# A nanobody against an SH3b domain

A phenylalanine sits on a strand of this SH3b domain-containing protein, in the middle of the site that a nanobody approaches. An acidic loop lies to one side and more acidic residues to the other. Which side chains suit such a surface?

Target: MVLGTPVVADADTIRTYPVAPGVRLNVRSGPGTTYGIVRVLPEGARVPIFCQTTGTTVTGPYGTSKIWDNIDNGEYVSDAYVYTGSDGNVASPCG

Starting nanobody: DVQLVESGGGLVQPGGSLRLSCAASESFYKLQWQAWYRQGPGEQRELVAVILKSGTTKYADSVKGRFTISRDNAKNMVYLLMSNLRPEDTAVYYCNRLSGGPWGQGTQVTVSS

Computed backbone of the complex, before any changes:
Amino acid sequence: MVLGTPVVADADTIRTYPVAPGVRLNVRSGPGTTYGIVRVLPEGARVPIFCQTTGTTVTGPYGTSKIWDNIDNGEYVSDAYVYTGSDGNVASPCG
Amino acid sequence: DVQLVESGGGLVQPGGSLRLSCAASESFYKLQWQAWYRQGPGEQRELVAVILKSGTTKYADSVKGRFTISRDNAKNMVYLLMSNLRPEDTAVYYCNRLSGGPWGQGTQVTVSS
């Protein structure tokens, strides 16, 4: 694995993905910056991604994206701040 | 509010088995997924098993091959079958919380000879 890629797990293993270095990342109640912040992830956080959906566009360290990652019941973060190591989705659509 | 109650924990010897249960006060299959977390002494809570809406199951490396998550939507139950238990599995086990709400009391699993 090249430095900076997420740890690759077997298909039946829970994967976690790092939040961009040095970032305290807002966790939102829905897929967009128009949704309220429910908590803030500390620097160095890793998150699971249970499903992904589209929402407001965010520009972050990993590019500009409308993808939002569901990381807990009713909790979403912008994929622009999460390093997945993949050009495509890493989880099924939400819904 | 939907309430979630964990049960089935206990004291067990290494190599033993337990089945944990999570009961919901109303249908929880409306959630996109159900999961079990655990928190050992002095540790942060970790995700150990998930069952997605599709029925796909995934596990933490430390429990893969030993734990099985399942659900029964008709009974509003999620289960965690734990086999070949080890002392490092000692923790309070929680099912996934409601959005923005506090964690439940959990159910204690202690693996000790």

Every structure and outcome here comes from computation, and no affinity has been measured. Numbering is sequential along each chain, without an antibody scheme, and residues are the binder's unless assigned to the target. Each variant is made from, and compared with, the template, the best design so far.

## CDR1 and the other loops

Is L31V/Q32N/W33R expected to increase affinity? Prediction: no change is expected. In CDR1, Trp33 packs against the target's Phe50, Asp72 and Asn73, whereas Arg33 reaches the target's Cys51 and Cys94. Gln32's hydrogen bond to the target's Gly95 backbone goes, but Lys53 forms one there. Gains and losses may cancel, and the template stays.

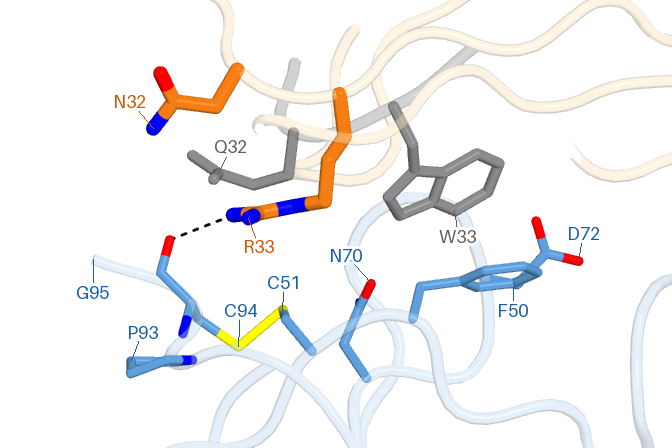
W33R and Q32N near the target's Phe50, Cys51 and Cys94, with old side chains gray, new ones orange and target residues blue. In every panel, a dashed line is a polar contact in that particular model; some don't hold up in repeat predictions, and the text doesn't count them.

How does L52I/Y59T/S99K compare with the template? Prediction: it probably falls far short. Tyr59 in CDR2 normally pairs backbone to backbone with the target's Asp12 and Ile14, and Ser99 in CDR3 bonds to the target's Gly74 backbone. The variant has no reliable binding pose, so we cannot single out a culprit.

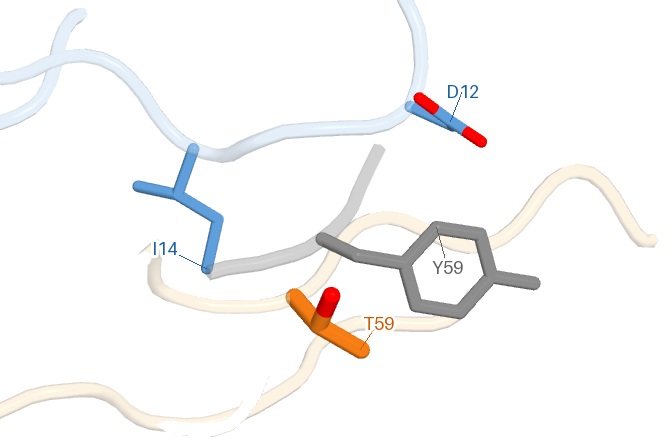
Y59T beside the target's Asp12 and Ile14.

Does K30S/W33R/G101E sacrifice binding strength? Prediction: no, strength improves, and this becomes the template. Arg33 packs on the target's Phe50 and Cys51, Leu98 joins it on that ring, and the Glu101 backbone bonds to the target's Asn73. Position 30 makes no lasting contact. W33R also appeared in the earlier tie, so its companions probably matter.

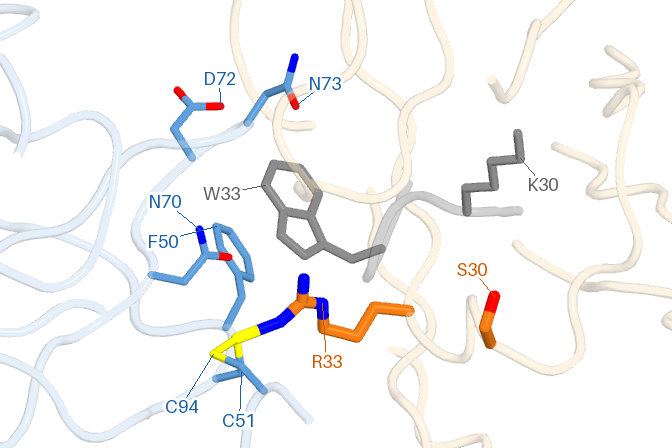
W33R and K30S, with the target's Phe50, Cys51 and Asp72.

## CDR2 and CDR3

Should we expect Y59W/G100R to raise affinity? Prediction: no, a large decrease is expected. In the template, Tyr59 pairs with the target's backbone and the Gly100 backbone bonds to the target's Asn73. Both edits add bulk, and no convincing pose emerges, though either could be responsible.

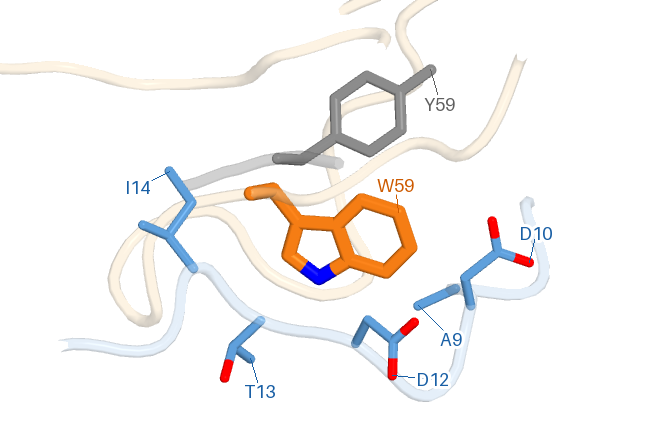
Y59W beside the target's Asp12, Thr13 and Ile14.

How does R33V/K53H/G100Y fare against the template? Prediction: it probably does much worse. The binder shifts. Val33 keeps contact with the target's Phe50 but loses its Cys51, and His53 trades a bond to the target's Gly95 for packing on its Asn73. Tyr100 leaves that asparagine for the target's Arg39. The new packing apparently cannot replace the lost hydrogen bonds.

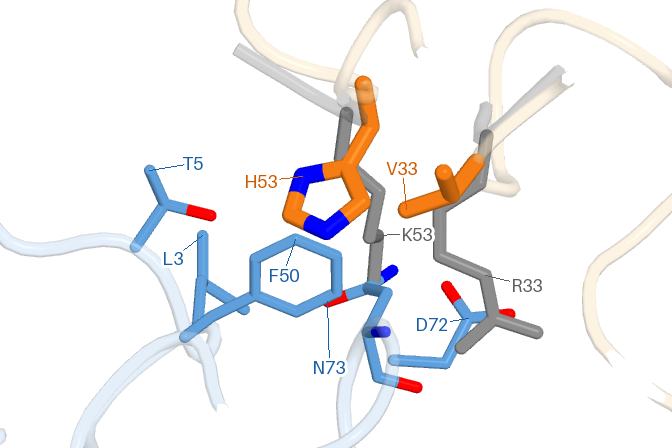
R33V and K53H near the target's Phe50 and Asn73, with the old binder laid onto the new pose.

Does V50M/S99D cost binding strength? Prediction: yes, a great deal, and the pose becomes uncertain. The binder's Val50 normally rests on the target's Phe50, where a longer methionine may not fit. Asp99 could also be repelled, since Ser99 bonds to the target's Asn73, right beside its acidic Asp72.

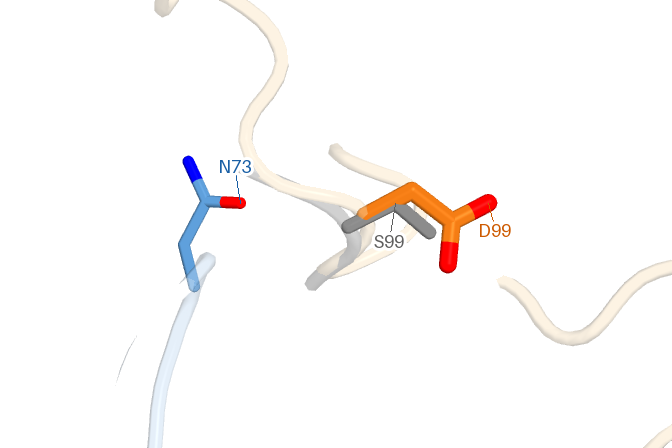
S99D beside the target's Asn73.

Is T57Y/L98M likely to strengthen binding? Prediction: no, it should stay about the same. Tyr57, like threonine, only grazes the target's Asp12. Met98 keeps leucine's packing on the target's Phe50 and adds its Asp72, but loses a backbone bond to its Gly74. Either hydrophobic side chain seems to serve, and the template stays.

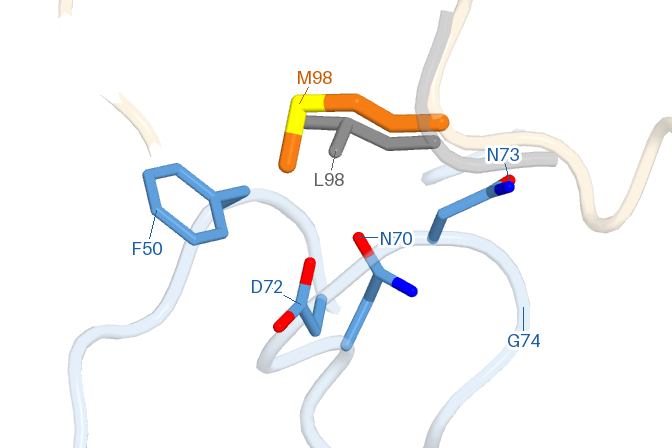
L98M near the target's Phe50, Asp72 and Gly74.

How does K53P/K58N measure up? Prediction: it probably underperforms the template. Pro53 loses the bond to the target's Gly95. Asn58 still bonds to the target's Ala11 backbone and touches its Ile14, but no longer packs on its Asp12 and Thr13. Lysine's length and positive charge plausibly suit this acidic loop better.

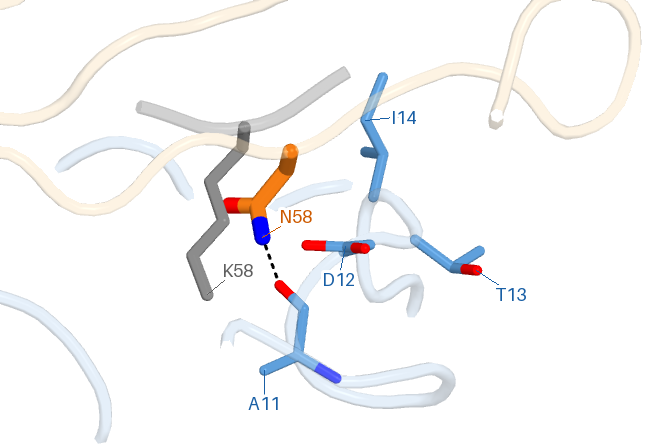
K58N beside the target's Ala11, Asp12, Thr13 and Ile14.

## The rim and the centre of the interface

Does Q32S/S54G give up binding strength? Prediction: no, strength improves, and both edits are carried forward. Neither position holds a steady contact with the target before or after, so the contacts do not explain the gain.

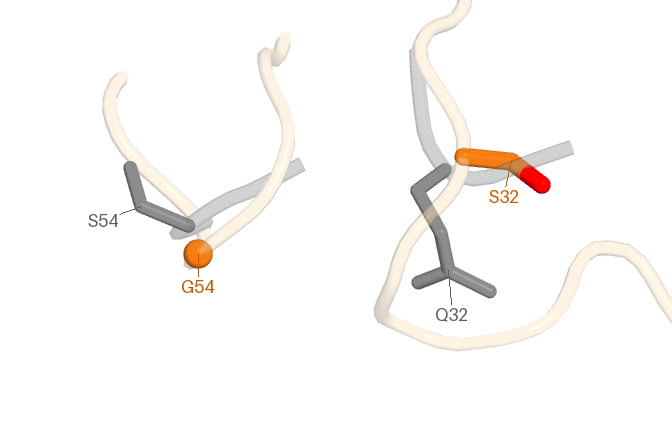
Q32S and S54G, with no target residue close enough to draw.

Is L31T/S99L expected to increase affinity? Prediction: no, a large decrease is expected. Thr31 only brushes the target's Asn73. Leu99 gives up serine's backbone bond to that residue and packs on the target's Ile71. Arg33 and Lys53 also lose their bonds to the target's Cys94 and Gly95, which the new packing seemingly cannot offset here.

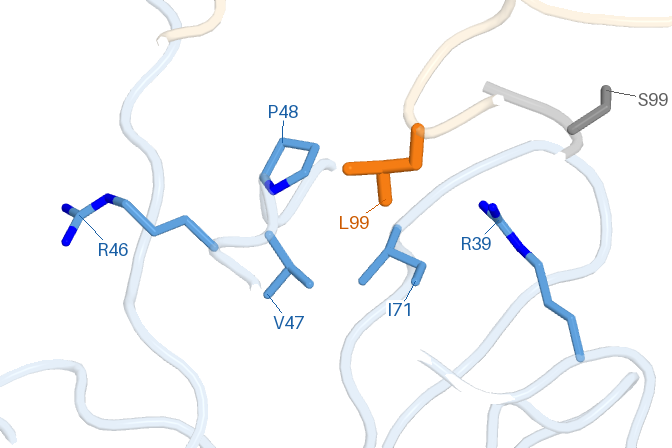
S99L near the target's Val47 and Ile71, with the old binder laid onto the new pose.

Where does V50R/K53L stand against the template? Prediction: probably far below it, with no dependable pose. Arginine puts a long, charged side chain where valine meets the target's Phe50, and leucine cannot make lysine's side-chain bond to the target's Gly95. Either could do harm.

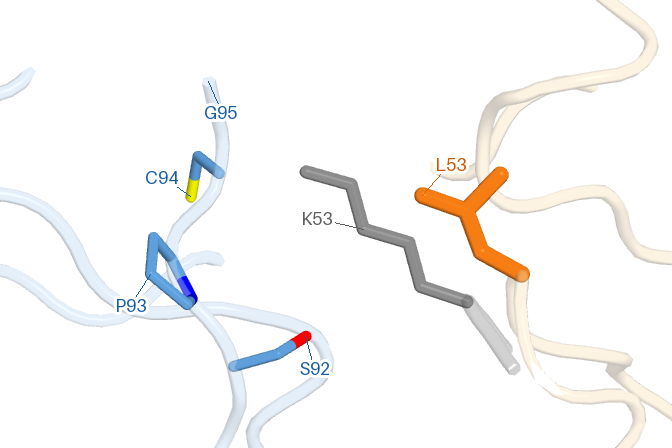
K53L near the target's Cys94 and Gly95, with the variant laid onto the earlier design's pose.

Does Q34L/T56I sacrifice binding strength? Prediction: no, strength improves, giving a new template. Both edits swap polar side chains for hydrophobic ones, in CDR1 and CDR2 respectively. Neither position steadily touches the target before or after, so the contacts offer no explanation.

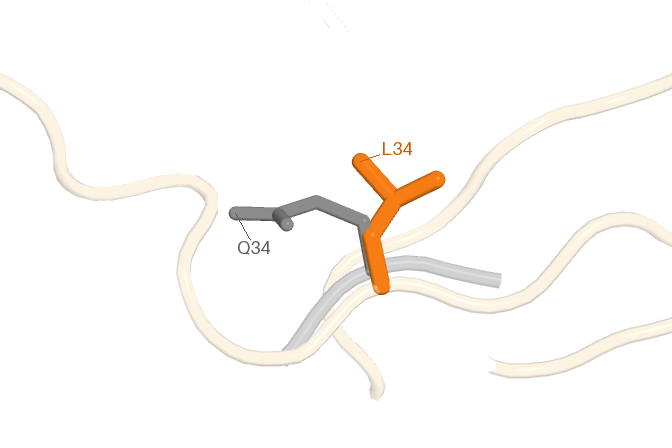
Q34L, with no target residue close enough to draw.

## The two flanks of the site

Should K58I/Y59S increase affinity? Prediction: no, a steep decrease is expected. Lys58 lies along the target's Ala11 to Ile14, with Tyr59 pairing next door. The edits remove a positive charge and an aromatic ring, and no credible pose remains. Perhaps these side chains help hold the backbones together.

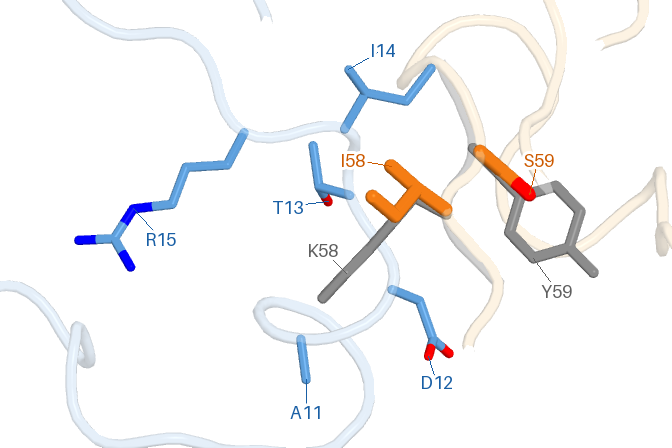
K58I and Y59S along the target's Ala11 to Arg15, with the variant laid onto the earlier design's pose.

How does T57F/Y59F/G100F compare? Prediction: it probably underperforms the template. Phe59 preserves the backbone pairing, and Phe57 only skims the target's Asp12. Phe100 keeps its backbone bond to the target's Asn73 and packs on its Gly74, but Asn96 and Ser99 lose their bonds to that asparagine. The cost may therefore arise around CDR3, though tyrosine's missing hydroxyl could contribute.

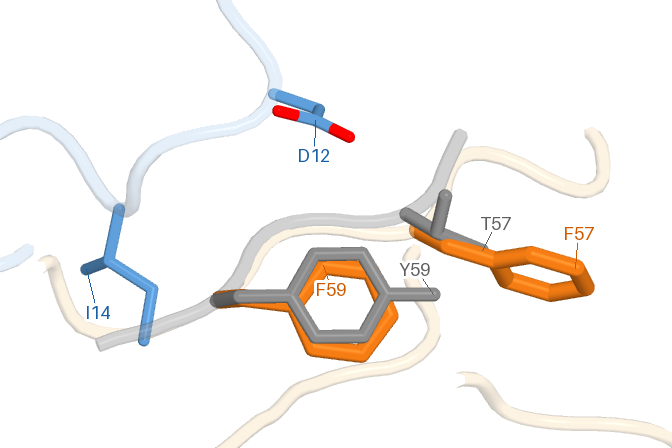
Y59F and T57F beside the target's Asp12 and Ile14.

Does S99L/G100R weaken binding? Prediction: no, strength improves, and this becomes the template. The binder shifts, and both positions leave the target's Asn73. Leu99 packs on the target's Val47 and bonds through its backbone to the target's Arg39. Arg100 forms salt bridges with the target's Asp72 and Glu75, despite lying against the like-charged Arg39, and Arg33 also bridges to Asp72. Each edit appeared earlier in a much poorer variant, so their value seems to depend on context, perhaps on each other.

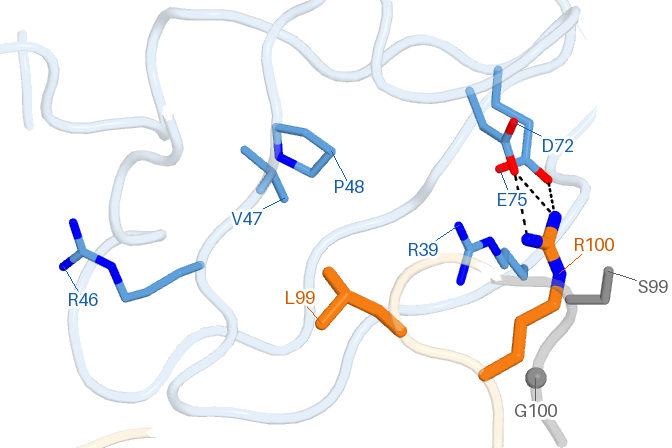
G100R and S99L near the target's Arg39, Val47, Asp72 and Glu75, with the old binder laid onto the new pose.

Is F28I/L31T expected to raise affinity? Prediction: no change is expected, and the template stays. These CDR1 positions have no lasting target contact in either design. This hints that L31T was not the main problem when it accompanied S99L.

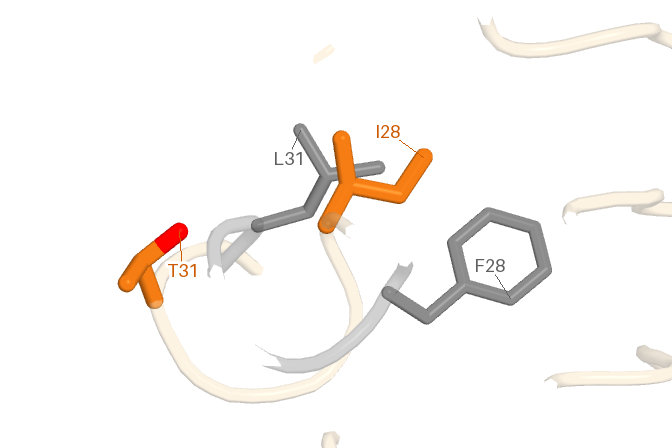
L31T and F28I, with the old binder laid onto the new pose and no target residue close enough to draw.

How does V50L/R100E fare against the template? Prediction: it probably does far worse, with no reliable pose. Glutamate puts negative charge where arginine bridged the target's Asp72 and Glu75, so repulsion is plausible. Leucine may also crowd the space where Val50 meets the target's Ile14 and Phe50.

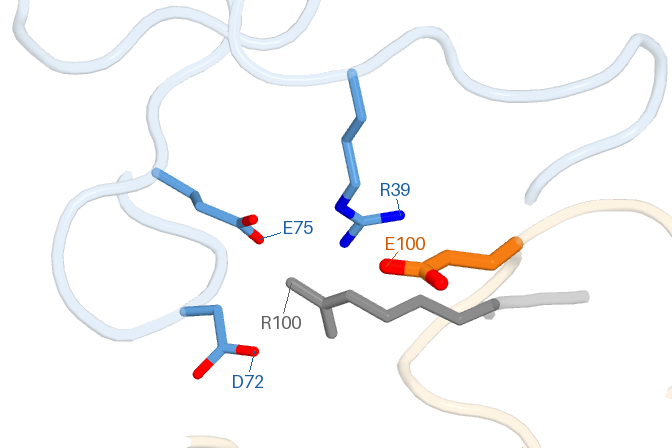
R100E near the target's Arg39, Asp72 and Glu75.

## The whole interface

The best design carries K30S/Q32S/W33R/Q34L/S54G/T56I/S99L/G100R/G101E. It is predicted to bind far better than the start, with a confidently modelled interface.

Final nanobody: DVQLVESGGGLVQPGGSLRLSCAASESFYSLSRLAWYRQGPGEQRELVAVILKGGITKYADSVKGRFTISRDNAKNMVYLLMSNLRPEDTAVYYCNRLLREPWGQGTQVTVSS

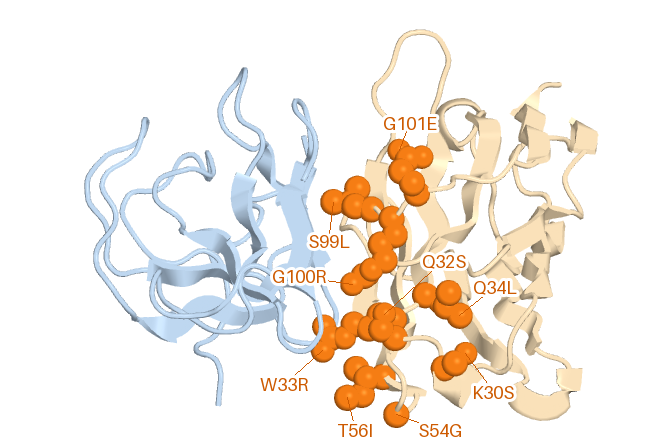
The final complex, with the target pale blue, the binder pale orange and side chains that differ from the start as orange spheres.

So what does this target want? The predictions favor hydrophobic cover for its Ile14, Phe50 and Val47, supplied by the binder's Leu47, Val50, Leu98 and Leu99. They favor arginines at 33 and 100 facing the target's Asp72 and Glu75, with Leu99 and Arg100 adopted together. Along the target's acidic loop, they favor a long, positive Lys58 and the backbone pairing of Tyr59. The framework adds salt bridges from Lys64 to the target's Asp10 and from Asp61 to its Arg15.

They disfavor enlarging Val50, replacing Lys53, Lys58 or Tyr59, and placing acids at 99 or 100. Each of those edits came with others, so these cautions are inferences.